# A nanobody against an NfeD-like C-terminal domain

The surface covered by this nanobody (VHH) was a patch of strands and adjoining loops on an NfeD-like C-terminal domain-containing protein from Oscillatoriales, where aromatic and aliphatic side chains lay beside an arginine.

Target sequence: MISWFKRSDQPNHMFTCSSVQLFPTAVPGTVAEAICPGQTGWVKCQGSFWKAKLYNSSGEITLEPNQTIRAVGREGITLLVIAES

Starting nanobody: QVQLQESGGGLVQAGGSLRLSCAVSGSISRIYFEDWYRQAPGKQRELVASLMNGRNAIYADSVKGRFTITRDNAKNTVYLQMNSLKPEDTAVYYCHAIVSLSPDDDDDYEYWGQGTQVTVSS

The predicted pose of the binder on its target:
């Protein structure tokens, strides 16, 4: 009986590259642990802490703790974030 | 082990309403996302609604204002209330969730329901 799967090790699972799901409406949050280019950090969003990484970064931006951000999507449970303008 | 079971699909006239249910069973530590996707014939599966952390509802533009995602924590069931239905809403609707199974488990697990058909006649 198969009604669940882990991304990489389930029978009959969808083994694919990590898929991105963009949100139609961005979700506000704040940085908890710095998000450096190419690296994950942490944000507080919707009352919980989430791993997060920059979405479509030019590679030079770091998001610092307490900075306001918007989650524009997800990759698994990692939020894809941009700085609040 | 976690299972998702959709129900509530069927045939409805344009302008009508349906409520889809997704019963979530099994041992779950945390629910990160609970989603409804749909797939019409010849089209890609698309996100219709997402409930983030059991709190924030996120909707596709095509359904905003007409569809509402909610959950009943006591029944561990997610609902999609679909109002003002249009023939373009005809699709198989899938329940989807991303969860953790243990408080000290770093892994996340994806689950899909089997789908329920919604057909909206003109």
């Amino acid at each position: 009986m198969i009604s669940w799967f882990k991304r990489s090790d389930q029978p009959n699972h969808m083994f694919t590259c990590s898929s991105v799901q963009l949100f139609p409406t961005a979700v506000p949050g704040t940085v908890a642990e710095a998000i450096c280019p190419g690296q994950t950090g942490w944000v507080k969003c919707q009352g919980s802490f989430w791993k997060a990484k920059l979405y479509n970064s030019s590679g030079e931006i770091t998001l610092e703790p307490n900075q306001t951000i918007r989650a524009v999507g997800r990759e698994g449970i990692t939020l894809l974030v941009i700085a609040e303008s | 082990q976690v299972q998702l079971q959709e129900s509530g699909g069927g045939l409805v006239q344009a302008g009508g309403s349906l409520r889809l249910s997704c019963a979530v069973s099994g041992s779950i530590s945390r629910i990160y996302f609970e989603d409804w996707y749909r797939q019409a014939p010849g089209k890609q599966r698309e996100l219709v609604a997402s409930l983030m952390n059991g709190r924030n509802a996120i909707y596709a533009d095509s359904v905003k204002g007409r569809f509402t995602i909610t959950r009943d924590n006591a029944k561990n069931t997610v609902y999609l209330q679909m109002n003002s239905l249009k023939p373009e809403d005809t699709a198989v609707y899938y329940c989807h969730a991303i969860v953790s199974l243990s408080p000290d488990d770093d892994d996340d697990y994806e689950y899909w329901g089997q789908g329920t058909q919604v057909t909206v006649s003109s």

Numbering is sequential along each chain and follows no antibody scheme. At the start, the binder's CDR1 lay against target F23, W50, R74 and I77, CDR2 reached from target P24 to Q46 and W50, and CDR3 touched target W4 and I77. All structures and effects on binding were predicted computationally, and none was measured. Each variant was built on the best design so far, called the current lead, and compared with it.

## CDR2 beside target V27, Q46 and R74

In the N56K variant, the predicted bond with the target was stronger than in the starting design. The CDR2 asparagine had rested on target Q46, whereas lysine reached target V27 as well, and the pose shifted. Its longer hydrocarbon stem may have suited the nonpolar valine. This variant became the current lead.

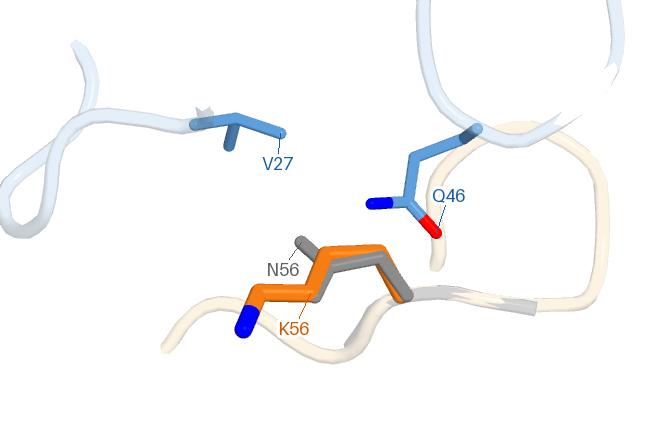
N56K beside target V27 and Q46, with the old side chain in gray, the new one in orange and target residues in blue. Only one of the repeated predictions is pictured each time, with dashes for its possible hydrogen bonds; the text follows the consensus of the predictions, so the two can differ.

Introduced into the binder, S50E+D107S compromised the predicted affinity. In CDR2, S50 had only grazed target R74, and glutamate formed a salt bridge with it as the pose shifted. CDR3 position 107 had no lasting contact before or after. The new charge pair was evidently not enough, although neither substitution could be blamed separately.

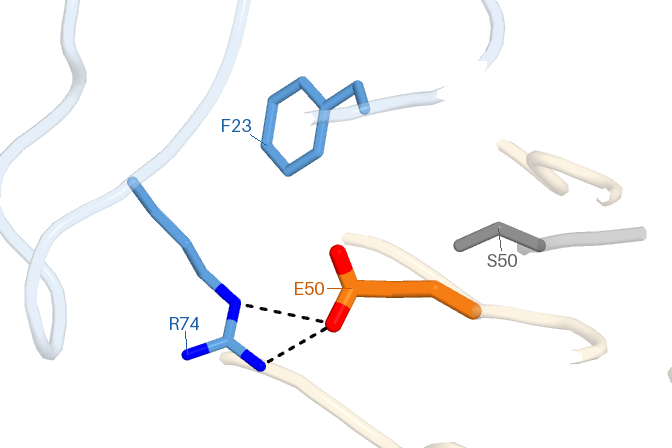
S50E with target F23 and R74.

With K56D in place, the binder was predicted to underperform the current lead. Aspartate kept target Q46 but lost V27. The pose shifted, parting binder M52 from target V27 and binder R55 from target Q46, and breaking the hydrogen bond from binder N53 to the Q46 backbone. A short acidic side chain probably covered this spot less well than lysine.

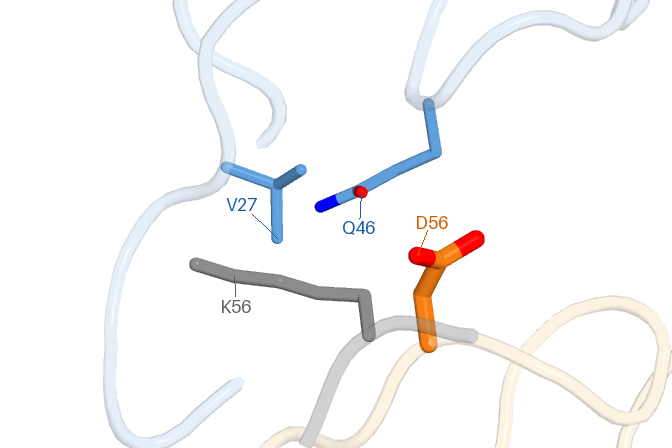
K56D with target V27 and Q46.

## CDR3 and the target loop at I77

In the D108H variant, the modelled bond with the target was far weaker than in the current lead. The CDR3 aspartate had lain against target I77. The variant could not be placed reliably on the target, so there were no contacts to explain the drop.

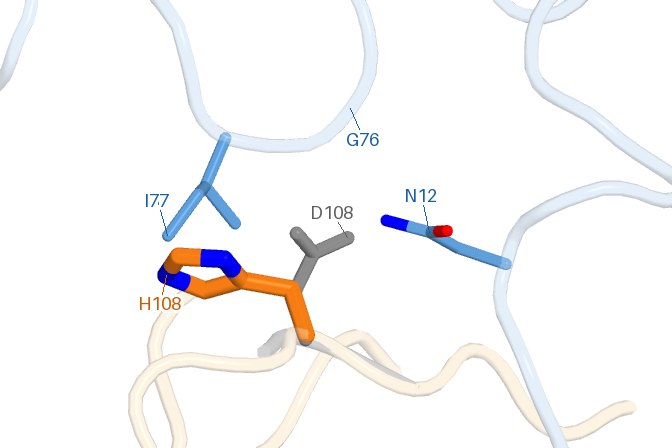
D108H laid onto the earlier design's pose, with target N12, G76 and I77.

The pair D108Y+Y109Q gave an improved predicted affinity. In a shifted pose, binder Y108 covered target G76 as well as I77, while binder F33 left I77. Position 109 had no persistent contact in either form. A broad ring may have fitted well against the exposed glycine backbone, but the gain belonged to the pair, and both substitutions were carried forward.

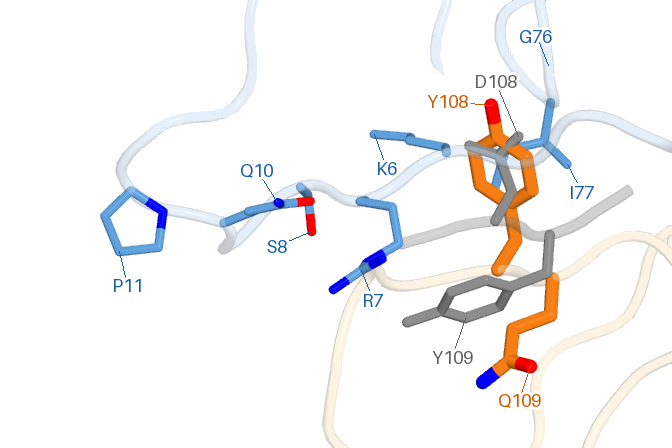
D108Y+Y109Q with target K6, R7, S8, Q10, P11, G76 and I77.

With E110W in place, the binder was expected to fall short of the current lead. The CDR3 glutamate had made no stable contact, and tryptophan merely brushed target Q10 and F15. A large hydrophobic ring presumably gained little where it had so little to lie against.

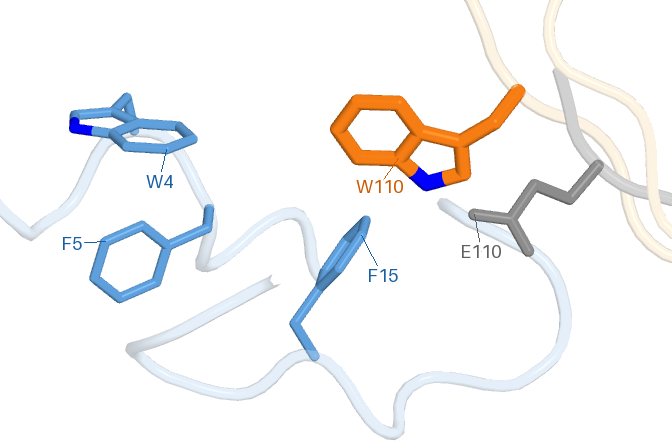
E110W with target W4, F5 and F15.

## Around target W50, R74 and I77

In the S50Y+N53T variant, computed binding was weaker than in the current lead. Binder Y50 went beyond serine's faint touch on target R74, packing against F23 and R74 and hydrogen-bonding to Q21. Binder T53, also in CDR2, stayed on target W50 but lacked asparagine's hydrogen bonds to S48 and the Q46 backbone. As the pose shifted, framework Y37 and L47 lost their packing on target Q21. Such losses may have outweighed the gains.

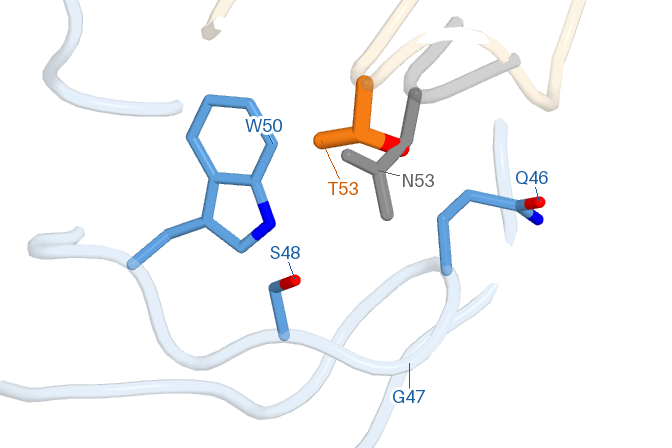
N53T with target Q46, G47, S48 and W50.

Introduced into CDR1, Y32R+F33M lowered the predicted affinity. Arginine retained tyrosine's contacts with target W50 and I77 and added hydrogen bonds to S48 and the F49 backbone. Methionine retained phenylalanine's partners, target F23, W50 and R74. However, the pose shifted and binder N53 lost its hydrogen bonds to target Q46 and S48. That loss, or the removal of the aromatic rings, could have been responsible.

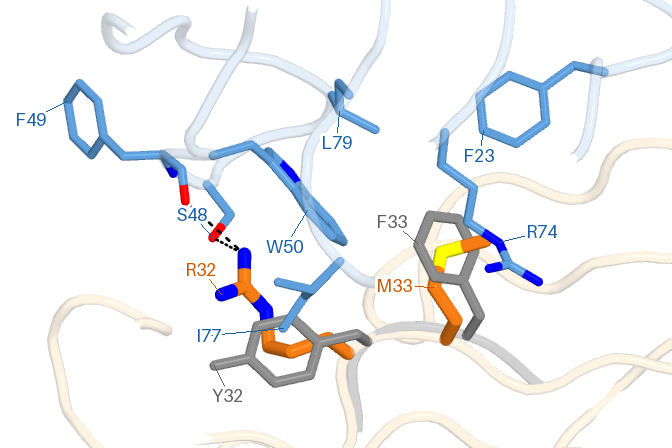
Y32R+F33M with target F23, S48, F49, W50, R74, I77 and L79.

With Y108H in place, the binder was predicted to roughly match the current lead, which kept its tyrosine. Histidine held target I77 without G76, and binder I98 came away from target R74. The glycine contact therefore seemed dispensable. This variant differed from the much poorer D108H variant only in carrying Q109, suggesting that Y109Q mattered, at least beside histidine, for reasons the contacts did not reveal.

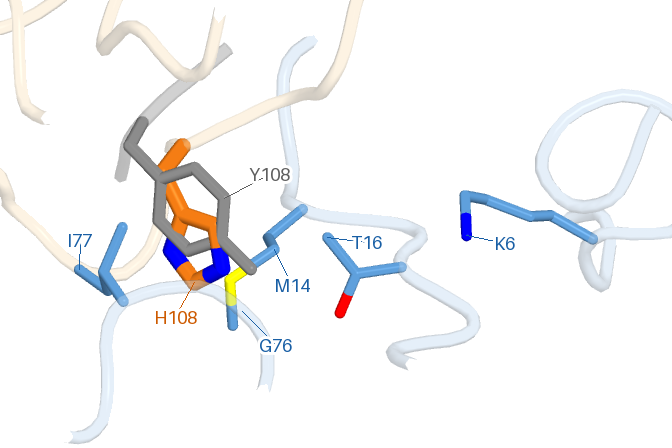
Y108H with target K6, M14, T16, G76 and I77.

In the I98Q variant, the predicted bond was weaker than in the current lead. The CDR3 isoleucine had leaned on target R74. Glutamine hydrogen-bonded to that arginine and touched target I77, but framework Y37 lost its own hydrogen bond to R74. The binder seemed to have traded one polar partner for another while giving up nonpolar packing on the arginine.

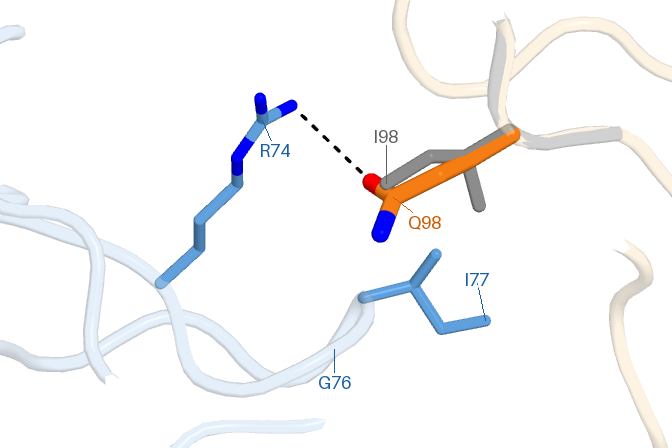
I98Q with target R74, G76 and I77, the old binder laid onto the new pose.

## The hydrophobic patch at target F23 and V27

The pair M52F+Y59N severely compromised the modelled affinity. In CDR2, M52 had nestled among target V27, C45, W50 and L79. Phenylalanine added target F23 and Q46 but lost V27, as did binder K56. Binder Y59 had only skimmed target P24 and T25, and asparagine skimmed P24 alone. A rigid ring may have fitted less well than flexible methionine, though Y59N could also have contributed.

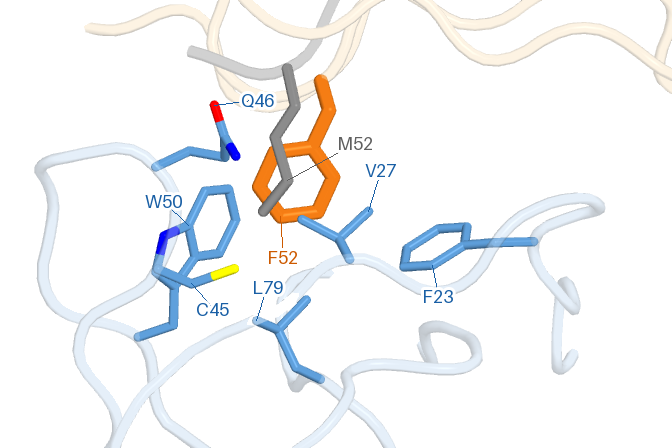
M52F with target F23, V27, C45, Q46, W50 and L79.

With I58R in place, the binder was predicted to fall far behind the current lead. Arginine kept this CDR2 position's contacts with target F23 and V27 and added P24. Meanwhile, framework Y37 and L47 stopped packing against target Q21, and Y37 lost its hydrogen bond to target R74. Placing a charge on so nonpolar a patch was probably costly.

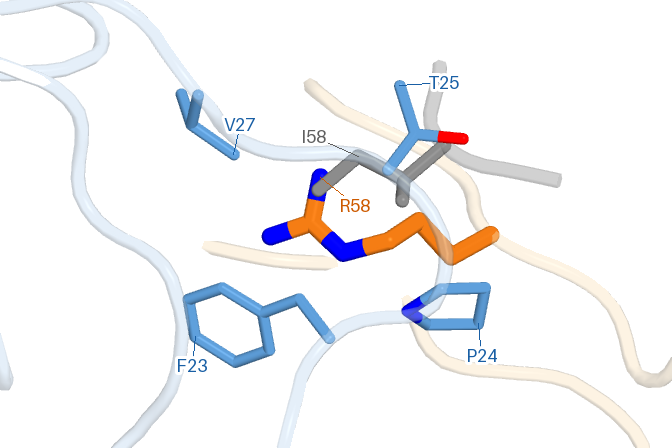
I58R with target F23, P24, T25 and V27.

In the F33Y variant, computed binding was weaker than in the current lead. The CDR1 ring still met target F23, W50 and R74, while binder I98 lost touch with R74. The added hydroxyl found no hydrogen bond on the target and may have been awkward to bury.

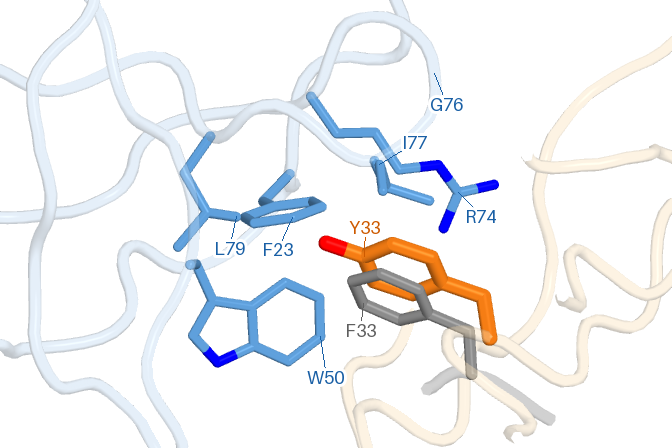
F33Y with target F23, W50, R74, G76, I77 and L79.

Introduced into CDR2, N53F+K56W sharply reduced the predicted affinity. The binder adopted a different pose. Its position 53 gave up target W50 and the hydrogen bonds to Q46 and S48, settling against F23, V27 and Q46. Binder W56 left target Q46 and spread over F23, P24, T25 and V27. Together, the bulky rings seemed incompatible with the earlier seating of the loop.

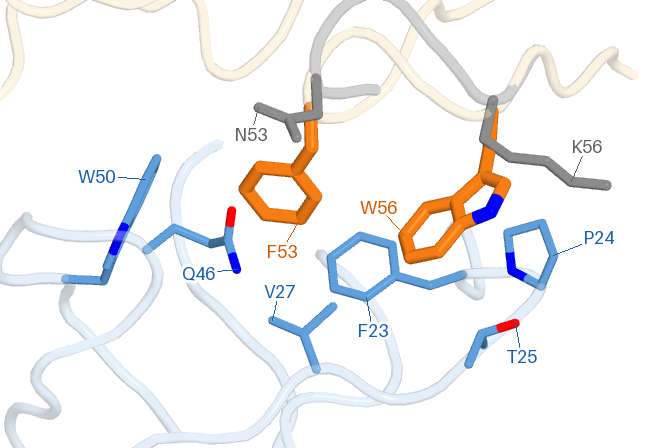
N53F+K56W with target F23, P24, T25, V27, Q46 and W50, the old binder laid onto the new pose.

With I58F in place, the binder was predicted to outbind the current lead. Phenylalanine added target P24 to isoleucine's F23 and V27. Arginine had touched the same residues, so the ring's nonpolar character probably made the difference. In the shifted pose, binder M52 gained target F23 and Q46, and binder R30 hydrogen-bonded to the target F49 backbone. Binder D35 lost its salt bridge to target R74, and binder Y37 left target Q21. The substitution was carried forward.

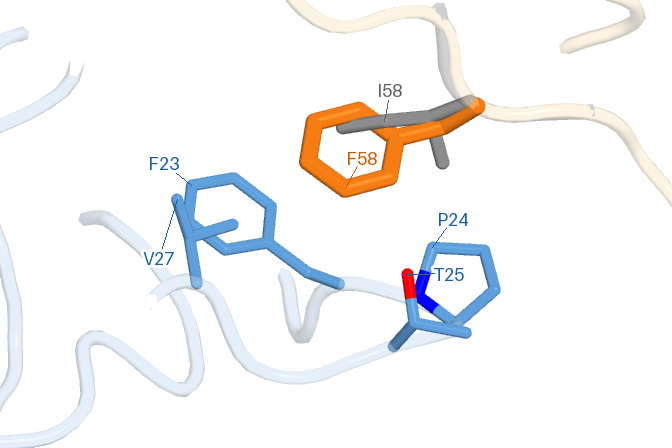
I58F with target F23, P24, T25 and V27, the old binder laid onto the new pose.

In the M52I variant, the modelled bond was far weaker than in the current lead. Isoleucine kept target F23 and W50 but no longer reached Q46 or L79, and the pose shifted. Since both side chains are hydrophobic, methionine's longer, unbranched shape was the likely advantage.

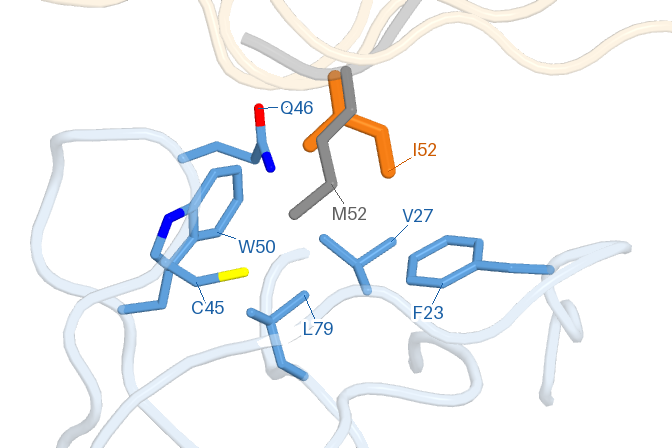
M52I with target F23, V27, C45, Q46, W50 and L79.

## Along the target strand from S48 to W50

The CDR1 pair Y32V+F33W greatly compromised the predicted affinity. Binder position 32 still met target W50 and I77, and position 33 still met target F23, W50 and R74. A shift in pose restored the salt bridge from binder D35 to R74, but separated binder M52 from target F23 and binder N53 from target S48. Redistributing bulk in CDR1 may have unsettled CDR2.

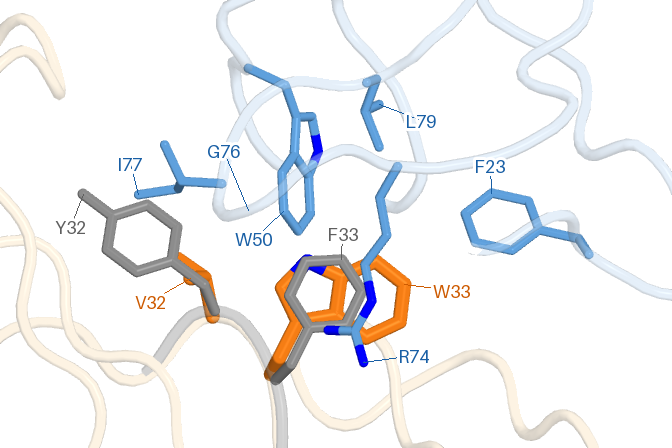
Y32V+F33W with target F23, W50, R74, G76, I77 and L79.

With R30M in place, the binder was expected to underperform the current lead. The CDR1 arginine had hydrogen-bonded to the target F49 backbone, whereas methionine, whose side chain has no donor, only grazed S48. The pose shifted, and again binder M52 lost target F23 and binder N53 its bond to S48. The arginine had perhaps steadied this edge of the interface.

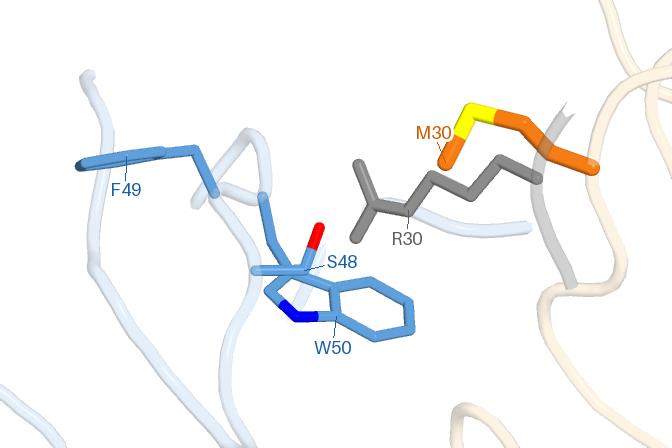
R30M with target S48, F49 and W50.

In the M52Q+Y108K variant, predicted binding was far weaker than in the current lead. Binder position 52 exchanged its packing on target F23, Q46, W50 and L79 for a hydrogen bond to Q46. In a different pose, binder position 108 left target G76 and I77 for W50, hydrogen-bonding to S48 and the F49 backbone. The new polar bonds apparently could not replace the lost packing, though the effects of the substitutions were not separable.

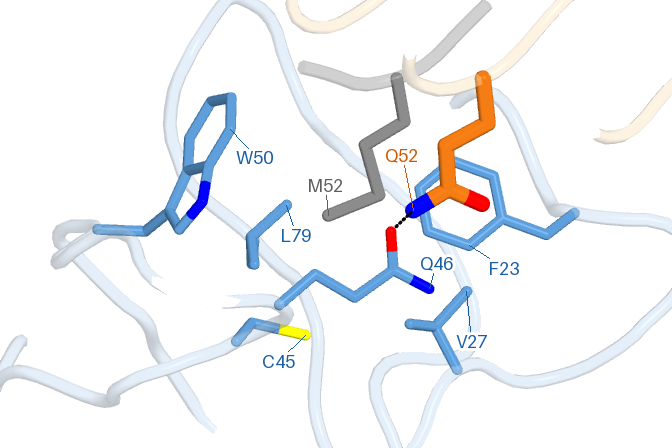
M52Q with target F23, V27, C45, Q46, W50 and L79.

## The whole interface

The best design overall was N56K+I58F+D108Y+Y109Q. It was predicted to bind far better than the starting nanobody, and its interface was modelled with confidence.

Final sequence: QVQLQESGGGLVQAGGSLRLSCAVSGSISRIYFEDWYRQAPGKQRELVASLMNGRKAFYADSVKGRFTITRDNAKNTVYLQMNSLKPEDTAVYYCHAIVSLSPDDDDYQEYWGQGTQVTVSS

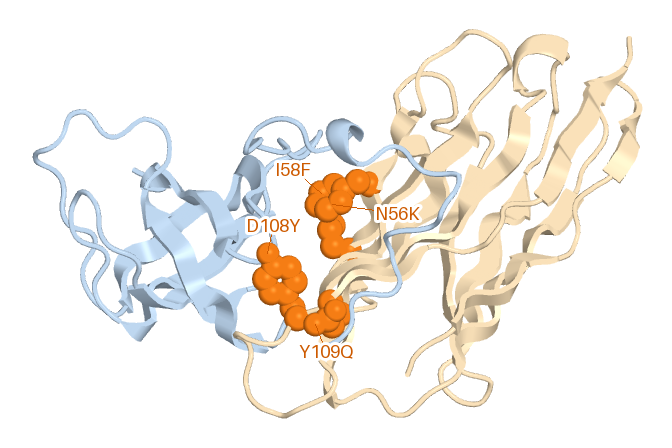
The final complex, with the target in pale blue, the binder in pale orange and the side chains that differ from the start as orange spheres.

The predictions favored a closely fitted nonpolar cover for target F23, P24, V27, W50 and L79, supplied by binder F33, flexible M52 and aromatic F58. Around it, they favored Y32 over target W50 and I77, a long lysine at binder position 56, and isoleucine over glutamine at 98. Hydrogen bonds from binder R30 and N53 to the target's Q46 to F49 stretch seemed worth preserving. Against target I77, tyrosine or histidine served at binder position 108 when Q109 was present.

The predictions argued against arginine at binder position 58, aspartate at 56, branching at 52, a hydroxyl on the ring at 33 and tryptophan at 110. Variants with new polar bonds to target R74 also fared worse, so an added hydrogen bond or salt bridge was by itself a poor guide to predicted affinity.